# Side-chain swaps in a minibinder against MESH1

The target was guanosine-3',5'-bis(diphosphate) 3'-pyrophosphohydrolase MESH1.

Target sequence: DRLHLLLCPGSAALKSLKRCILRGTGPEPGAGHRCWVQLCCPLETERHEGVARILSHEGGVTDVEVLQAALLHDTVEDTDTTPTELEAKFGPVVARIVQEVTDDKSLPKRERKRVQVEHAAQCSRQAKLVKLADKLYNLRDLNRCTPVGWSSERVHEYFVWASEVVRNLKGTNSVLEEKLAELFQERGLTL

Starting binder: MRFDFDDPEENAAREEQLRREGFTLEEVRRFYALARELSGELGLSQGEIQARAVAAIRRERRAAQ

A model of the two together, with the target as the first chain:
Amino acid sequence: DRLHLLLCPGSAALKSLKRCILRGTGPEPGAGHRCWVQLCCPLETERHEGVARILSHEGGVTDVEVLQAALLHDTVEDTDTTPTELEAKFGPVVARIVQEVTDDKSLPKRERKRVQVEHAAQCSRQAKLVKLADKLYNLRDLNRCTPVGWSSERVHEYFVWASEVVRNLKGTNSVLEEKLAELFQERGLTL
Amino acid sequence: MRFDFDDPEENAAREEQLRREGFTLEEVRRFYALARELSGELGLSQGEIQARAVAAIRRERRAAQ
């Protein structure tokens, strides 16, 4: 892998890949698993698709269904993909994981956040892995690139809420949990 | 973190900060159009999307001078 390829600007290619994943335009079923992993290169080379990369490169996760769900979770919320389409294209396990990690947008934001805390412990282990990596990605990103209009108080409140969610995910992946604990400790929070 | 274009509290705080930084109403509208375009790209966070949109508008402003 050439170093400059790892810095791929990628936006058009990633949009095409995202559409390909959602439309299920991969090759034959067996080749589809291999094609998905290799075409997505997010497990090895894509730095900007962070949740799946965190799972594979930092969390040591090799469960393809977990990795697929991580990629689809971020993508599905931007489309009108139905649970039935998701199951038909990716199978019942991936569809279930995606459902477990996708917020109910019909609820107010405050309620969605409360539900994440309350239901985290009851999620499948596969969903817990995706949630851990998602929180790690988001907290790192918040430290690196704070959104316009977010005050330091708002950022701290997000860290507090995220610590409540992660507390209910403990016992799932020690490496990811240790990395999250370090971020929380920098802000005076303990798991 | 995904950019939630329909969150009124986030929208209000963001637009207030943009106005404080000198953005006109047209530039705020342009900001949202760019942000929507950028949101279709995998791997971009809300903060990155917004930073790129702000930078693009500032470049356009300079080019028009």

All structures and effects on binding here came from computer predictions of the interface, not from measurements.

## Trial 1: R2S and L42P

Swapping R2S and L42P together was predicted to weaken binding. The binder's R2 had formed a salt bridge with target E77, while its loop residue L42 only grazed target H48, D74 and T75. Serine cannot supply that positive charge, and proline restricts the backbone, so either could have hurt. The variant could not be placed reliably on the target, and the starting design remained the parent, the best design so far.

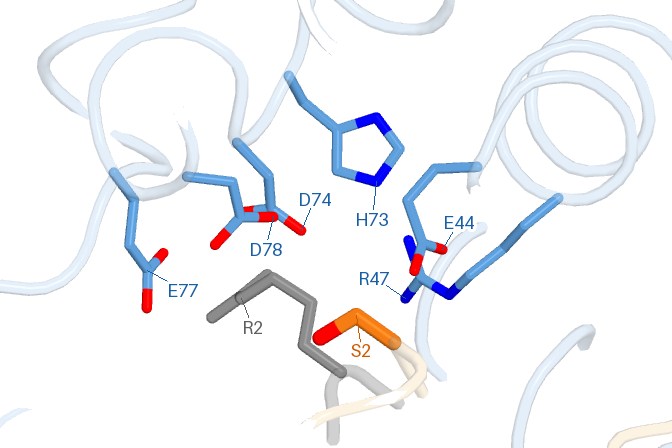
R2S near target D74, E77 and D78, with the old side chain in gray, the new one in orange and target residues in blue. Throughout, dashed lines are the polar contacts of just the one model drawn; the discussion ignores those that don't recur across predictions.

## Trial 2: R14Q

R14Q alone gave a large predicted loss. R14, in the binder's first helix, had rested against V148 in a target loop. Arginine's long stem can cover a hydrophobic side chain, and glutamine is shorter and uncharged. With no trustworthy model of the new complex, however, it was unclear whether reach or charge mattered. The swap was dropped.

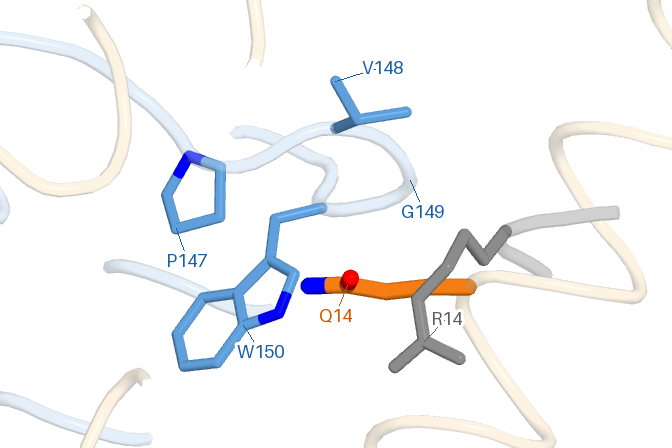
R14Q beside target P147, V148, G149 and W150.

## Trial 3: G47E

G47E was predicted to destabilize the complex severely. G47, in the binder's third helix, had made only glancing contact with target C145 and P147. A glycine that close to the target may leave little room for a side chain, and glutamate adds both bulk and charge. Crowding was only an inference, since the variant's position was uncertain. The parent kept its glycine.

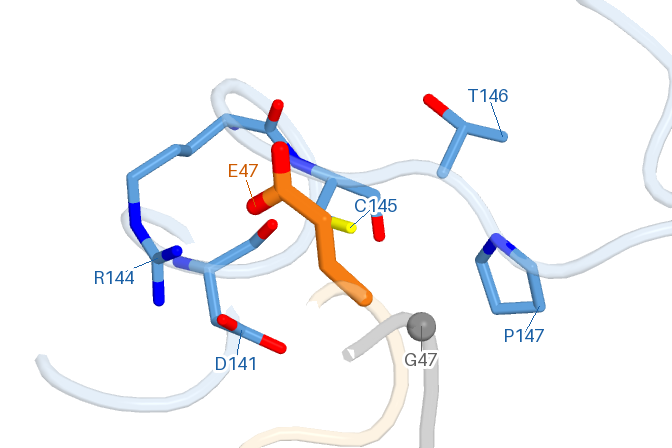
G47E laid onto the parent's pose, near target D141, R144, C145 and P147.

## Trial 4: R14Q and Q50S

With R14Q and Q50S, the binder was predicted to bind far more weakly. Both positions had touched target V148, and Q50, in the third helix, had also contacted target P147 and hydrogen-bonded to the V148 backbone. No dependable binding arrangement emerged. Because R14Q had already fared badly alone, this rejected pair said little about serine at position 50.

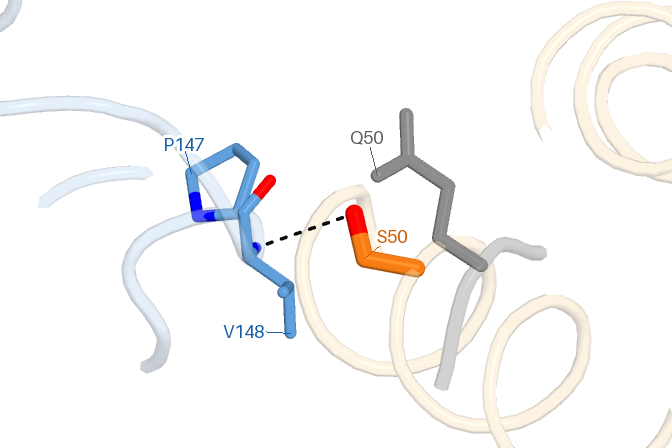
Q50S next to target P147 and V148.

## Trial 5: R14Q and G43P

Pairing R14Q with G43P also produced a large predicted loss. The backbone of G43, in the loop before the binder's third helix, had hydrogen-bonded to target Y137. Proline lacks a backbone NH and allows far fewer conformations than glycine, so it could reshape that loop. The model of this complex was unreliable, though, and R14Q again obscured its partner's effect. Neither swap was kept.

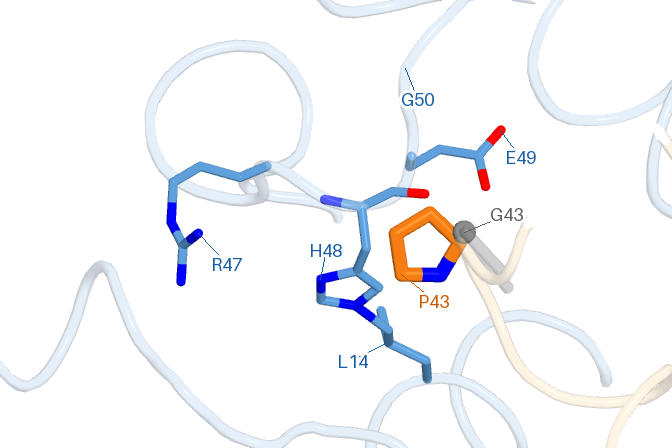
G43P laid onto the parent's pose, near target L14, R47 and H48.

## Trial 6: R14E and E48Q

R14E with E48Q was predicted to weaken binding sharply. The binder's E48, in the third helix, had formed a salt bridge with target R144 while sitting close to the like charge of target D141. Glutamine would relieve that repulsion but give up the bridge, and R14E reversed a charge beside target V148. Without a credible bound structure, these effects could not be separated. The starting design stayed the parent.

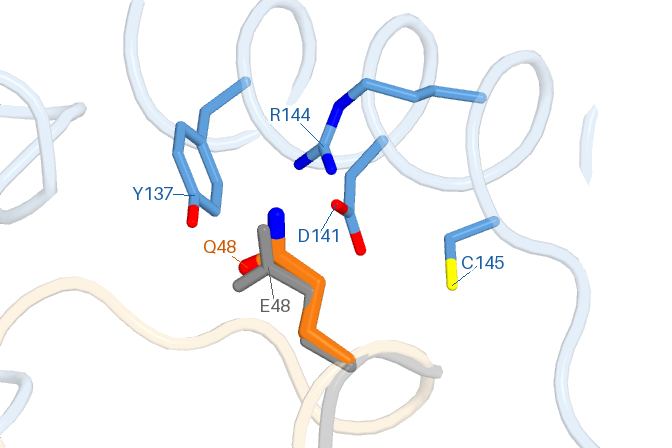
E48Q laid onto the parent's pose, near target D141 and R144.

## Trial 7: G43P and Q50S

G43P with Q50S was predicted to strengthen binding. The binder shifted on the target, and P43 lay against target L14 in place of glycine's hydrogen bond to target Y137. S50 no longer touched target P147 but kept both the contact with V148 and the hydrogen bond to its backbone. F31, in the binder's second helix, now reached V148 too.

A stiffer loop and a smaller polar side chain may have let the binder settle more snugly around that valine, although neither swap was tested alone. Both had previously appeared only alongside R14Q, which showed how a harmful partner can conceal a usable swap. This variant became the parent.

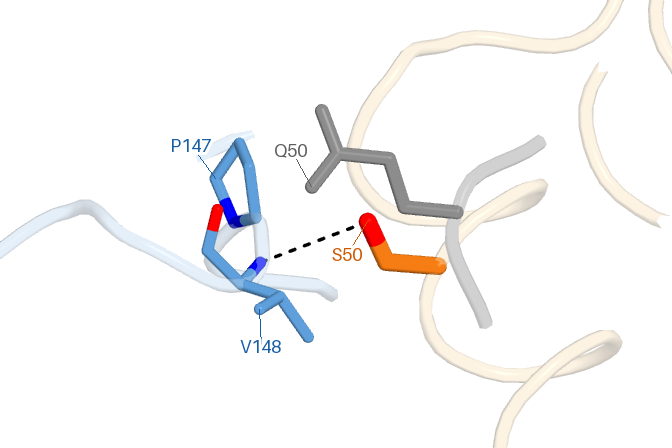
Q50S beside target P147 and V148.

## Trial 8: M1I, R2K and L42N

The combination of M1I, R2K and L42N brought a predicted gain. The binder's I1 did what methionine had done, hydrogen-bonding through its backbone to target N138 and nestling against N138, L142, W150 and Y158. That largely hydrophobic patch suits either side chain. In the parent, R2 had paired with target E77 and D78, whereas K2 kept the D78 salt bridge and added a hydrogen bond to the backbone of target D74. L42 had leaned on target S11, but N42 merely brushed target K15.

The binder moved again, losing F31's contact with target V148 and S50's hydrogen bond to it. The contacts did not clearly explain the net gain, and no single swap could take the credit. All three were carried forward.

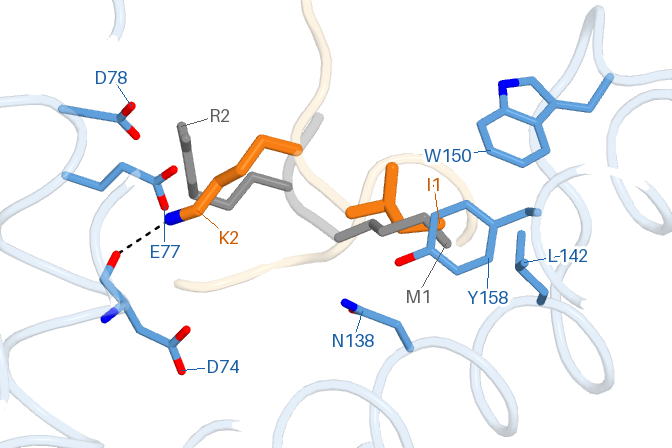
M1I and R2K among target D74, E77, D78, N138, L142, W150 and Y158.

## Trial 9: Q46W and S50L

Q46W and S50L together were predicted to destabilize the complex badly. On the binder's third helix, Q46 had touched target P147 and S50 had touched target V148. Larger hydrophobic side chains might seem a natural match for proline and valine, but these may have been too bulky, and leucine cannot make a side-chain hydrogen bond. No convincing placement was found to check either idea, and the parent stood.

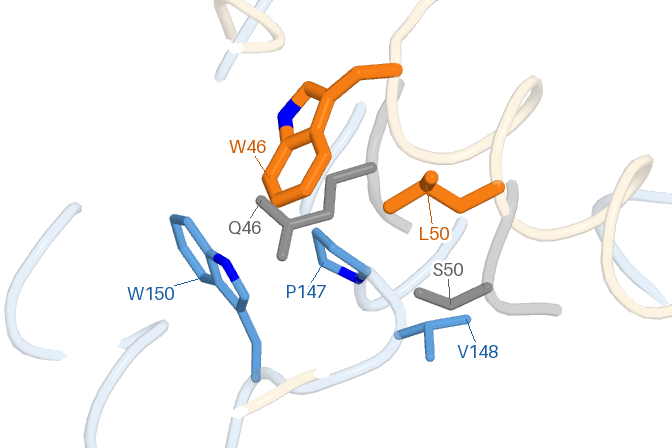
Q46W and S50L near target P147, V148 and W150.

## Trial 10: R14Q

On the current parent, R14Q was predicted to bind much more tightly. Q14 lay against target V148 just as arginine had, and the visible changes were elsewhere. The binder's F31 regained V148, while S50 touched target P147 and recovered its hydrogen bond to the V148 backbone.

In the shifted arrangement, the shorter side chain may have let its neighbours close around the target loop. Yet the same swap had caused a large predicted loss in the starting design, and the contacts did not fully explain the reversal. Its value evidently depended on the swaps made in between. Q14 joined the parent.

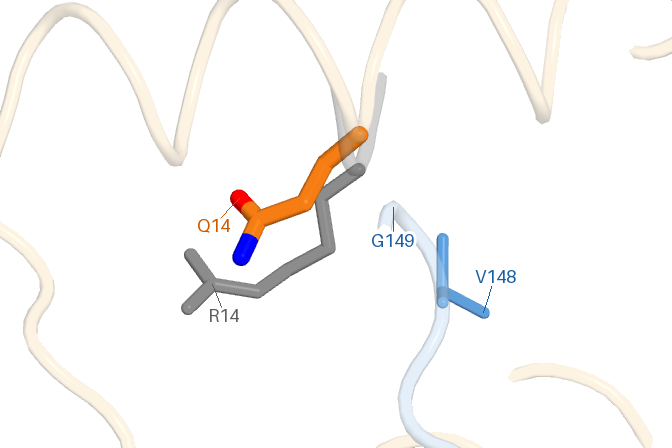
R14Q beside target V148 and G149.

## Trial 11: E10Q, F31V and Q46N

Making E10Q, F31V and Q46N at once led to a steep predicted loss. E10, in the binder's first helix, had formed a salt bridge with target R154, which neutral glutamine cannot do. F31 and Q46 had touched target V148 and P147 respectively, and their shorter replacements might not reach. Each swap thus threatened a contact, but the complex was too uncertain to show which mattered. None was retained.

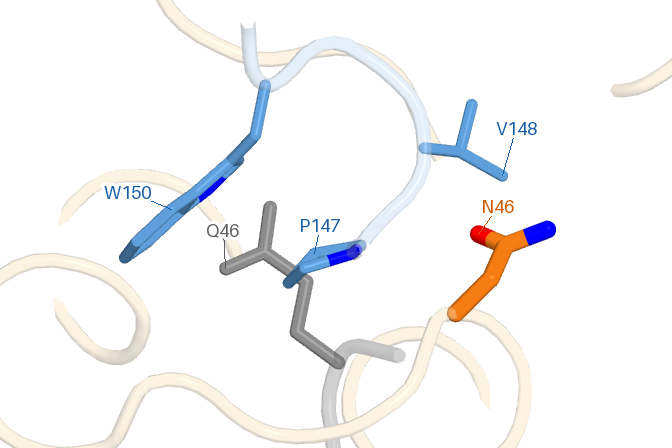
Q46N near target P147, V148 and W150.

## Trial 12: N42S, P43R and G47W

N42S, P43R and G47W were predicted to weaken binding greatly. In the parent, N42 had no consistent partner, P43 rested on target H48, and G47 skimmed target C145, T146 and P147. Arginine removed proline's constraint on the loop, and tryptophan put a large ring where glutamate had already fared poorly. That fitted a shortage of space at position 47 without proving it, as the variant had no reliable bound position. It was discarded.

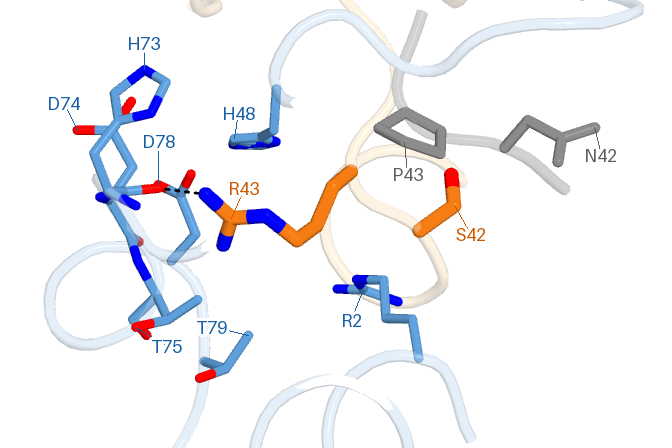
P43R and N42S near target H48, D74, T75 and D78.

## Trial 13: Q14M and E48W

With Q14M and E48W, the predicted loss was large. The binder's M14 still touched target V148, and W48 lay against target R144 in place of the salt bridge. Binder E10 gained a hydrogen bond to target W150 and binder Q17 gained contact with target G149, but S50 lost P147 and its hydrogen bond to the V148 backbone. The new contacts apparently did not make up for the lost ones, so the parent was unchanged.

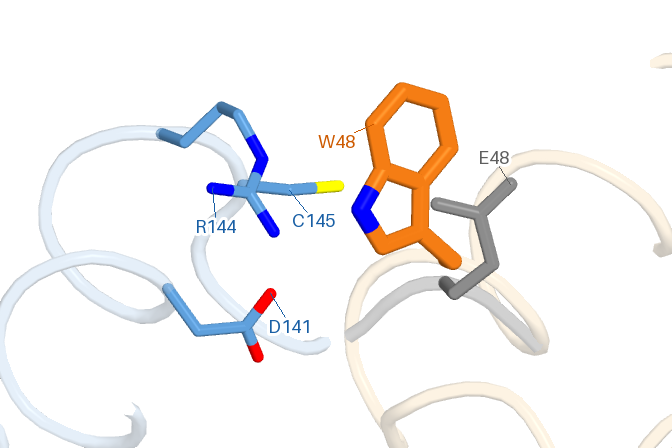
E48W beside target D141, R144 and C145.

## Trial 14: D4L

D4L by itself was predicted to destabilize the complex markedly. D4, in the binder's N-terminal loop, had formed a salt bridge with target K109. Leucine is similar in size but offers lysine no opposite charge. Although the variant could not be positioned with confidence, this single swap suggested that the acidic group mattered, for the bridge or for the loop's shape. D4 stayed.

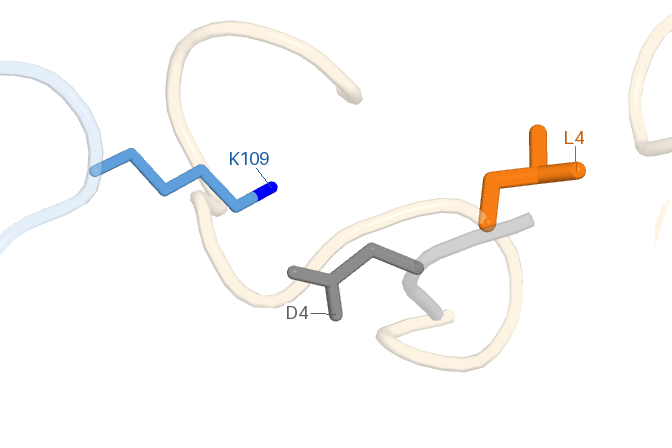
D4L laid onto the parent's pose, next to target K109.

## Trial 15: I1L and Q14F

The I1L and Q14F variant was predicted to bind far more weakly. The binder's I1 had sat among target N138, L142, W150 and Y158, and its Q14 against target V148. Leucine is a conservative replacement, though differently branched, while phenylalanine's rigid ring could crowd the target loop. With no reliable structure, the cause remained open, and both swaps were dropped.

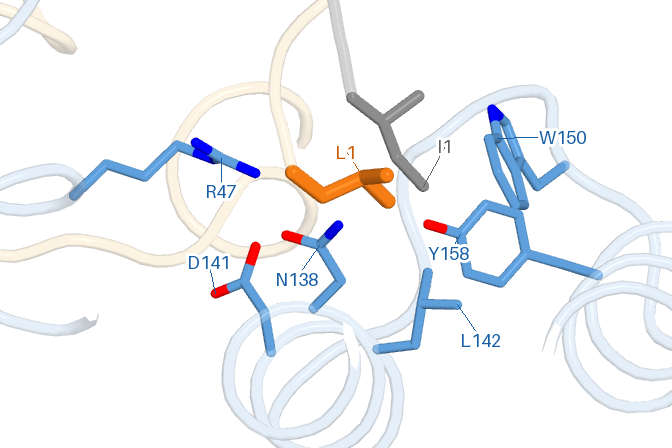
I1L among target N138, L142, W150 and Y158.

## The final design

The best design came from trial 10 and carried M1I, R2K, R14Q, L42N, G43P and Q50S. It was predicted to bind much more tightly than the starting design, with a confidently modelled interface.

Final sequence: IKFDFDDPEENAAQEEQLRREGFTLEEVRRFYALARELSGENPLSQGEISARAVAAIRRERRAAQ

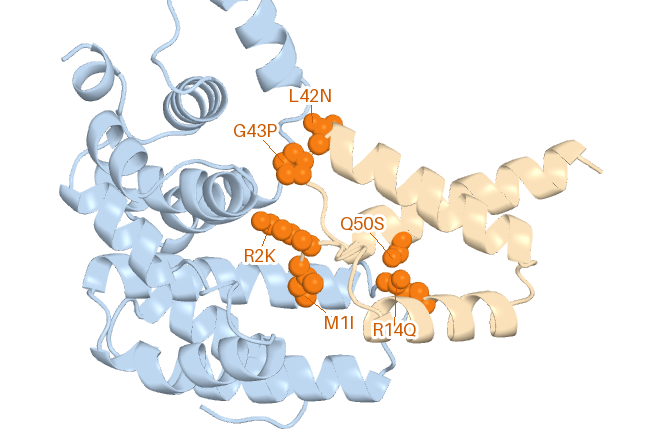
The whole final complex, with the target in pale blue, the binder in pale orange and the side chains that differ from the start as orange spheres.

## What this target wants from a binder

The predictions favored a close fit around the target's P147–G149 loop. Binder A13, Q14, Q17, L18, F31, Q46 and S50 surrounded it, with Q17 and S50 hydrogen-bonding to its backbone. Modest polar side chains suited positions 14 and 50, although Q14 helped only after other swaps had shifted the binder. Glycine was favored at position 47, and P43, as part of a pair of swaps, suited the preceding loop.

The favored designs also placed a hydrophobic residue at position 1 against target L142, W150 and Y158, and a positive residue at position 2 beside target E77 and D78. Acidic binder residues met the target's basic ones, with D4 and D7 facing K109, E10 facing R154 and E48 facing R144, while binder S45 hydrogen-bonded to target D141.

The predictions argued against removing those charges or adding bulky hydrophobic side chains around the V148 loop, though among the charges only D4 was tested alone. They also favored retesting a rejected swap once the rest of the interface had changed.